User: The target is bacterial RNA polymerase subunit sigma-70.

Target sequence: MSSESRQIDRKDLTDEELMELYQSSDYLAFEMLYQRHSGRIYKYLTGKVGSEIGQELLQDTFARIHKSRDKYNIQFPFLPWVFTIVRNLLRDYYKKAETQTVQNSVGLEALSLEASSELTSVGSLSQLEVSLESLPDHQRRALRLRYLDDWTFEKIAEEIETSPQNVRQLISRGLKKIRASLNSQDGESHEK

Starting minibinder: DDDDEEKNELIMILMIMMMEVMEYLENVDDDDEFFLAFDLLDELADEFEEVSGIEFEDVYEFLQ

Here is the predicted structure of the unmutated complex.
């Protein structure tokens, strides 16, 4: 069957292709997205808020995907978009819990749903991408681990098999290269 | 001036890290790694919003 065109098997399509079909009212494409992702999203939500609330937030996640399907830009990756939805739903839940318990334990400040602002220029994105490409993998890894709460320099050093002092230097050098690349294009780094 | 320079540097680092995590998220097969990517992206987004004053939802379109 070659030139045919029968029906494309939806399991072979990317998430973005499935969303494009769903925007054209293909609800089997939506069902495939749910089958692919609902289990992992459910487990994530359950780990955060327990199974009862997690199940409700899972349903809310896919309801929000449905309601926002015409706003979704198919050139943008699906999972990062779903992440924004899940993050907002968790923050709304935590805000209600915090209001009810008056800043009890989790003082995490979630952003309001109403706040939606214009973003900066595309030119900044291009410069960021160039900086990212110029960074050696080990410096990029150290920066990732450093800015992820709770990863101490000791834990990072253990993971990449080096000393905490070297982790600190890797982070400092990476930061300096990114700053130089983004601010002035001259890779300055000759300080002693 | 100098204060803004350190803040801009931190903002750029956070944006780079968020881009790396988003790319990782698209390729991850393992559930535990998926959970870590979501948690990491959430922490980075929180710090980015605190430092920059810009909402993360606005940035994800920018990062693409």
């Amino acid at each position: 069957m070659s030139s045919e065109s029968r029906q494309i098997d939806r399991k072979d399509l990317t998430d973005e292709e499935l969303m494009e079909l769903y925007q054209s009212s293909d609800y089997l494409a939506f069902e495939m997205l749910y089958q692919r992702h609902s289990g992992r999203i459910y487990k994530y939500l359950t780990g955060k808020v327990g199974s009862e609330i997690g199940q409700e937030l899972l349903q809310d996640t896919f309801a929000r995907i449905h309601k926002s399907r015409d706003k979704y830009n198919i050139q943008f990756p699906f999972l990062p978009w779903v992440f924004t939805i899940v993050r907002n739903l968790l923050r709304d839940y935590y805000k209600k819990a915090e209001t009810q318990t008056v800043q009890n334990s989790v003082g995490l400040e979630a952003l309001s749903l109403e706040a939606s602002s214009e973003l900066t220029s595309v030119g900044s994105l291009s410069q960021l991408e160039v900086s990212l490409e110029s960074l050696p993998d080990h410096q990029r890894r150290a920066l990732r681990l450093r800015y992820l709460d709770d990863w101490t320099f000791e834990k990072i050093a253990e993971e990449i098999e080096t000393s905490p002092q070297n982790v600190r230097q890797l982070i400092s050098r990476g930061l300096k290269k990114i700053r130089a690349s983004l601010n002035s294009q001259d890779g300055e780094s000759h300080e002693k | 001036d100098d204060d803004d320079e350190e803040k801009n540097e931190l903002i750029m680092i956070l944006m780079i890290m968020m881009m790396e995590v988003m790319e990782y998220l698209e390729n991850v097969d393992d559930d535990d790694e998926f959970f870590l990517a979501f948690d990491l992206l959430d922490e980075l987004a929180d710090e980015f919003e605190e430092v920059s004053g810009i909402e993360f939802e606005d940035v994800y379109e920018f990062l693409q």

Reply: Every structure and binding outcome here is a computer prediction, not a measurement.

User: What does M22R + D58F do to the binder in the first round?

Reply: M22, in helix 1, rests against target P80, while D58, in helix 3, has no steady contact. The predicted effect is strongly negative, so the starting design remains the parent sequence. No reliable bound structure emerges. A charge may be unwelcome beside the nonpolar proline, but either swap could be responsible.

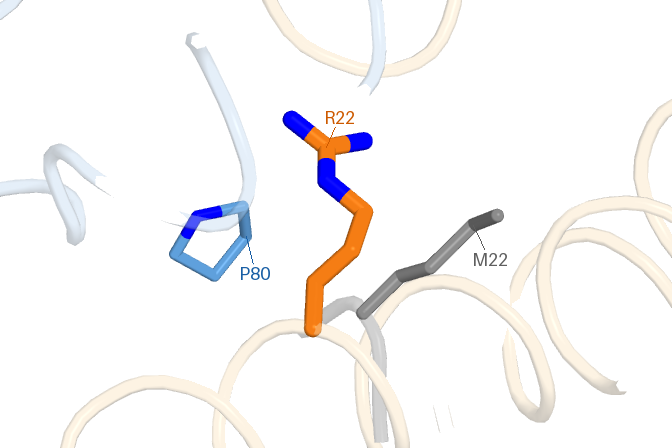
M22R beside target P80, with the old side chain gray, the new one orange and target residues blue. These views use one predicted model apiece and draw its polar contacts as dashes; the discussion ignores those that don't recur across predictions.

User: What about L44F + A45D, in helix 2?

Reply: L44 has no regular target partner, and A45 lies against target R87. Predicted affinity is much lower, and the binder cannot be placed with confidence. Aspartate might seem a match for arginine, but it also favors helices less than alanine does, and the larger F44 could disturb the fold.

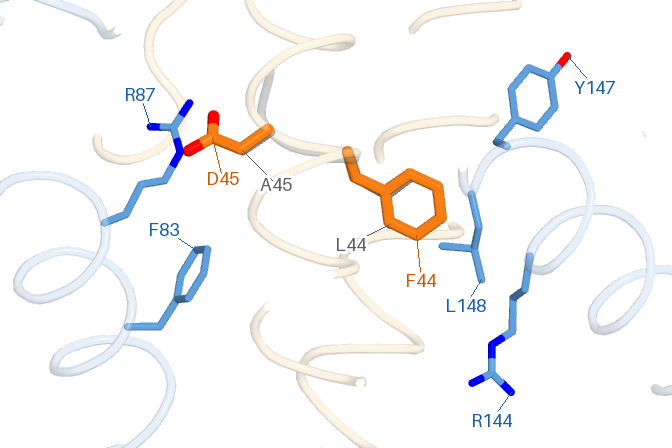
L44F + A45D overlaid on the parent's pose, with target F83, R87, R144, Y147 and L148.

User: And E9K + E55T?

Reply: Neither E9, in helix 1, nor E55, in a loop, touches the target consistently. The pair is computed to be unfavorable. The binder shifts, yet neither new residue finds a partner, so the contacts leave the loss unexplained.

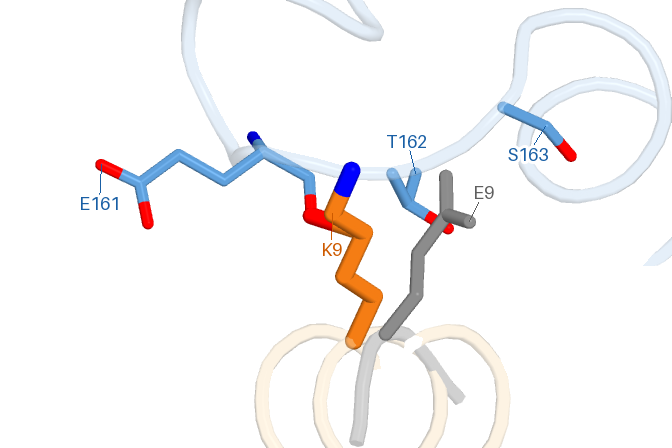
E9K in the new pose, with target E161, T162 and S163.

User: How does E9L fare alone?

Reply: It replaces the same unengaged glutamate, and predicted affinity is about unchanged. Despite a shift in pose, L9 makes no lasting contact either. The parent sequence stays.

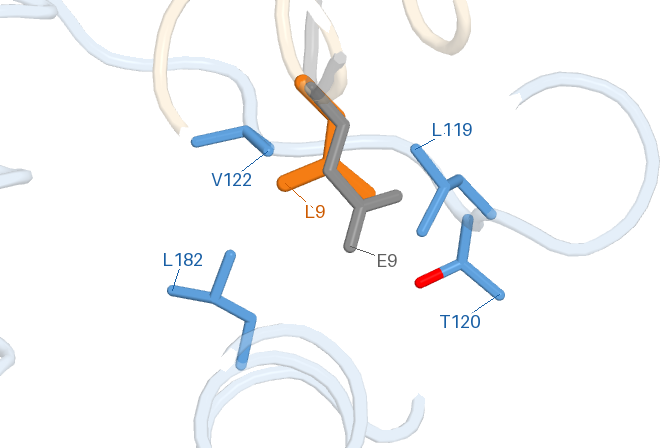
E9L in the new pose, with target L119, T120, V122 and L182.

User: What happens with E5D + L41Y?

Reply: E5, in helix 1, has no steady contact, whereas L41, in helix 2, leans on target F83. The predicted effect is negative. Neither new residue engages the target. Binder D29 and D31 gain polar contacts with target R40, but binder L25, F38 and F56 lose their packing against target L79, V86 and F83, respectively. Tyrosine may be too large or polar here, nudging the binder off this hydrophobic patch.

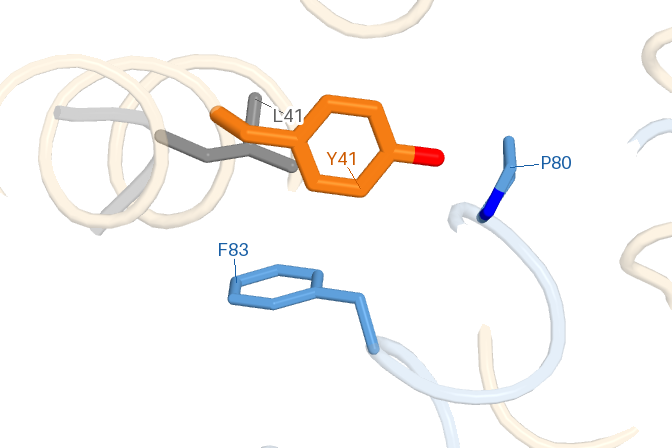
L41Y with target P80 and F83.

User: What does F38M do?

Reply: F38, in helix 2, sits against target Y44, F83 and V86. Predicted affinity is higher, and this variant becomes the parent sequence. M38 keeps the same partners, while the binder shifts and its D31 stops packing against target R40. A flexible, nonpolar chain probably fits this patch more easily than a rigid ring.

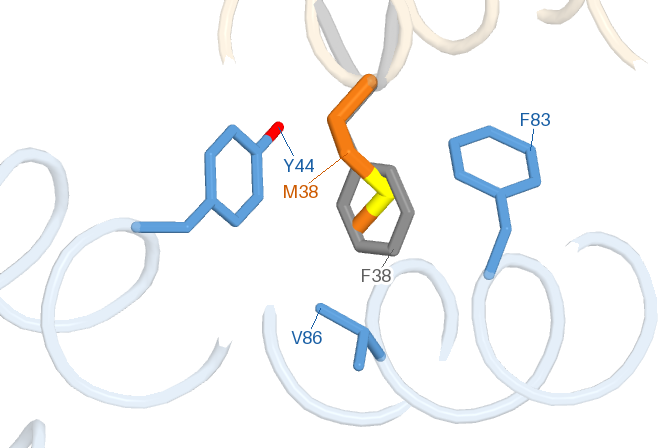
F38M with target Y44, F83 and V86.

User: How about D46L + F56D?

Reply: D46, in helix 2, forms a salt bridge with target R87, and F56, in helix 3, covers target F83 and T84. This round is computed to be highly unfavorable. L46 only grazes R87, D56 pairs with target R87 and R91, and binder E57 loses its hydrogen bond to target N88. The new salt bridges apparently cannot make up for the lost aromatic packing and the original charge pair.

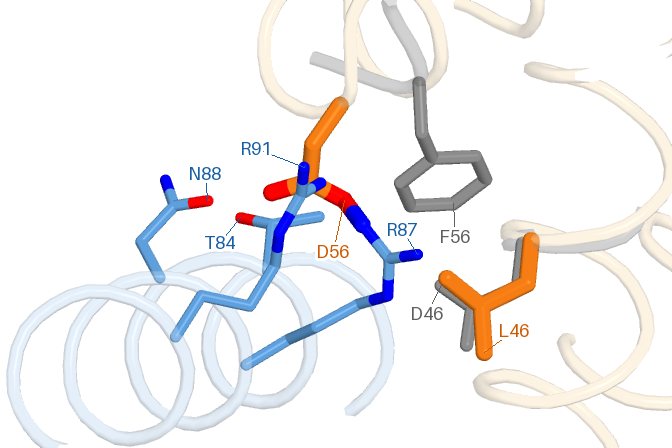
D46L + F56D with target T84, R87, N88 and R91.

User: And L14M + F34Q?

Reply: L14, in helix 1, lacks a steady contact, while F34, in helix 2, nestles against target R40 and L79. Predicted affinity is far lower, with no dependable pose to inspect. Trading a hydrophobic ring for a polar amide is the likelier cause, though L14M may contribute.

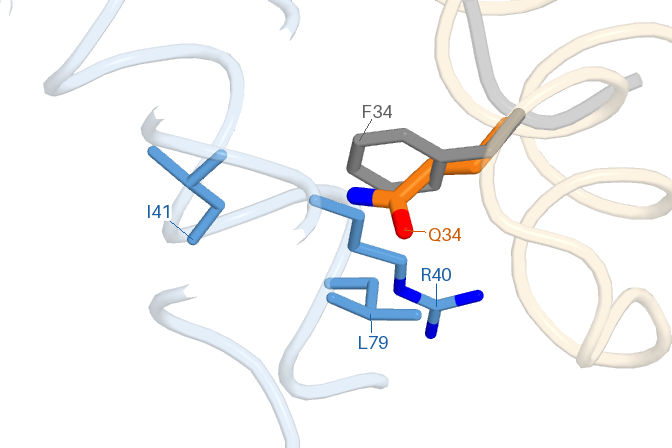
F34Q overlaid on the parent's pose, with target R40, I41 and L79.

User: What comes of L25I + F34H?

Reply: L25, in helix 1, touches target L79, and F34 touches both L79 and R40. The predicted effect is sharply negative, and the binder's placement is again uncertain. Histidine keeps a ring but is smaller and more polar. Both rounds at position 34 suggest a need for hydrophobic bulk, although neither isolates it.

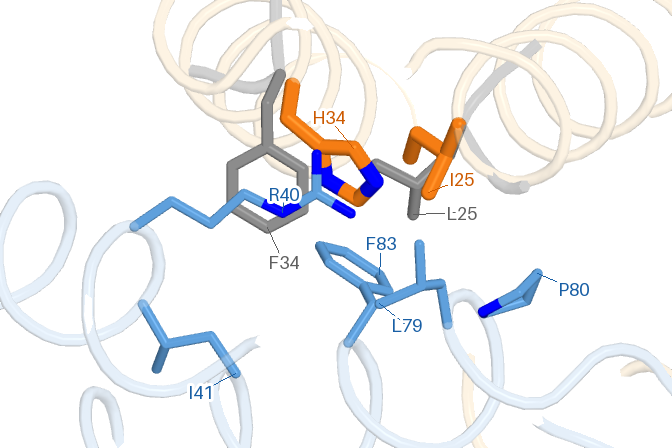
L25I + F34H overlaid on the parent's pose, with target R40, I41, L79, P80 and F83.

User: What about M38Y + E49F, both in helix 2?

Reply: M38 contacts target Y44, F83 and V86, and E49 forms salt bridges with target R87 and R91. The swaps are computed to be unfavorable. Y38 keeps Y44 and F83 and hydrogen-bonds to the target backbone at L79 and F83, but loses V86. F49 finds no stable partner. The cost may come from the missing salt bridges, the return of a ring at 38, or both.

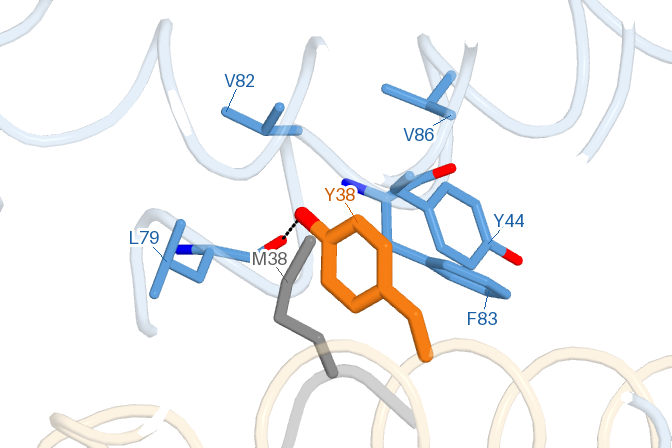
M38Y with target Y44, L79, V82, F83 and V86.

User: How does L41I + D42S turn out?

Reply: Both helix 2 residues press on target F83, and D42 also lies against target R87 and pairs with its charge. Predicted affinity is much lower. I41 still reaches F83, but S42 hardly meets either partner, while binder F34 loses target L79 and binder F56 loses F83. Serine may be too short, and isoleucine's branch near the backbone may alter the helix's packing.

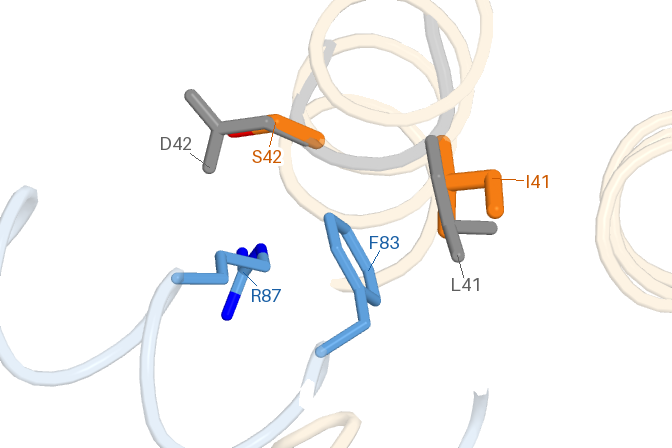
L41I + D42S with target F83 and R87.

User: And K7R + Y60I?

Reply: K7, in helix 1, has no consistent partner, and Y60, in helix 3, meets target F76, W81 and T84. The predicted effect is positive, so both swaps join F38M in the parent sequence. R7 stays unengaged, I60 keeps F76 and T84 but gives up W81, and binder Q64 gains a backbone hydrogen bond with target N73. The smaller side chain may let this end of the binder settle better, though a role for K7R cannot be excluded.

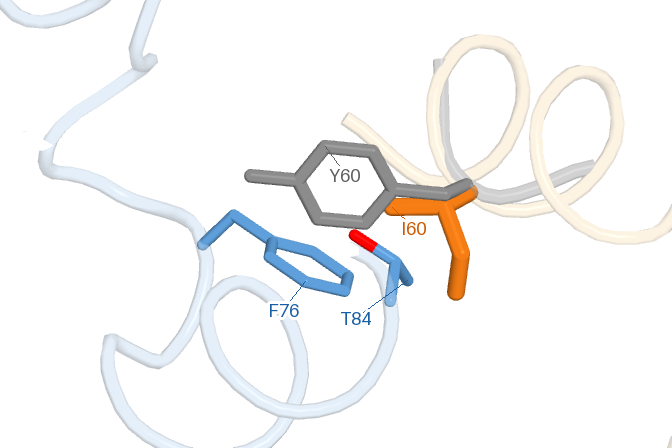
Y60I with target F76 and T84.

User: What does D42Y + E49D do?

Reply: D42 touches target F83 and pairs with target R87, while E49 pairs with R87 and R91. Predicted affinity is roughly level, so neither swap is kept. Y42 lies against target F83, R87 and L90, and D49 preserves the glutamate's salt bridges. Binder E57 trades its bond to target N88 for contact with T84 and a salt bridge to R87. These gains plausibly offset the charge lost at 42.

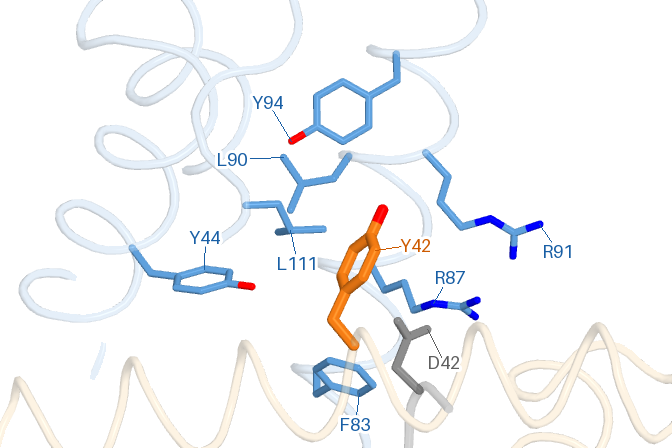
D42Y amid target residues including F83, R87, L90 and R91.

User: What about V28T + E33S?

Reply: V28, in the loop before helix 2, makes a backbone hydrogen bond with target R40. E33, in helix 2, has no steady contact. The pair is computed to be favorable and enters the parent sequence. In a shifted pose, T28 hydrogen-bonds to R40, and S33 has no partner. Threonine resembles valine in shape but carries a hydroxyl, which may suit the arginine better. Removing the charge at 33 could also matter.

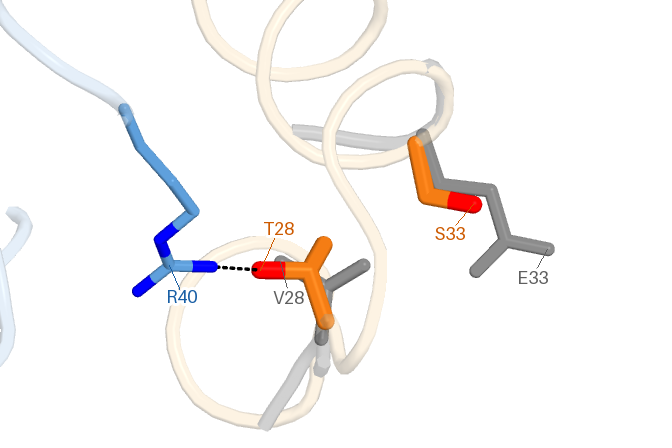
V28T + E33S with target R40.

User: How does L25I fare on its own?

Reply: L25 now spans target L79 and P80. Predicted affinity is lower, and the swap is dropped. The binder adopts a different pose, with I25 reaching only L79. Since the two side chains are isomers, shape probably matters here as well as hydrophobicity.

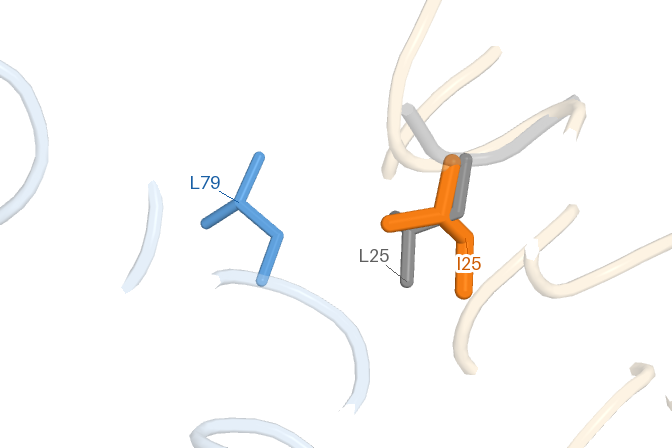
L25I with target L79.

User: Which design is best overall, and what does this target want from a binder?

Reply: The best carries K7R + V28T + E33S + F38M + Y60I, with a confidently modelled interface and far higher predicted affinity than the start.

Final sequence: DDDDEERNELIMILMIMMMEVMEYLENTDDDDSFFLAMDLLDELADEFEEVSGIEFEDVIEFLQ

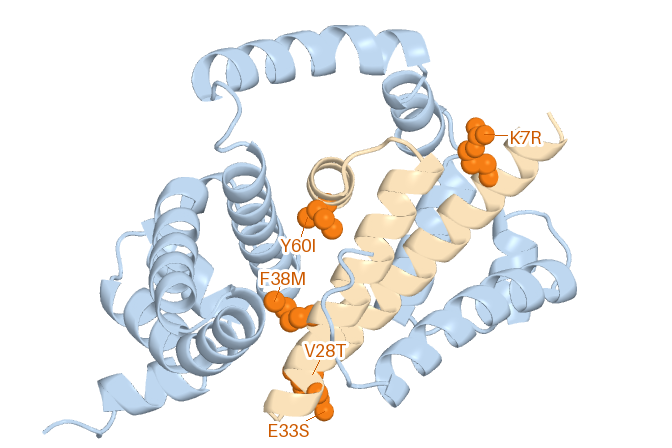
The final complex, with the target pale blue, the binder pale orange and the changed side chains as orange spheres.

The predictions favor a closely fitted hydrophobic center. Binder M22 and L25 cover target P80, with L25 also reaching L79. F34 meets target R40 and I41, flexible M38 fits target Y44, F83 and V86, and L41 and F56 share F83. Compact I60 suits target F76 and T84.

Around this center, they favor polar and acidic partners for the target's basic residues: binder T28 for R40, D31 for K43, D39 for K48, and D42, D46 and E49 for R87. Tyrosine at 42 with aspartate at 49 appears tolerated. In the final model, binder E9, I13, M17 and L40 also meet a target patch formed by L170, I171 and I178, though no round establishes its value.

The predictions disfavor isoleucine at 25 and prefer methionine to a ring at 38. Less certainly, because the swaps come in pairs, they argue against charges at 22, 45 or 56, polar residues at 34, tyrosine or isoleucine at 41, serine at 42, and hydrophobic replacements for the acids at 46 and 49.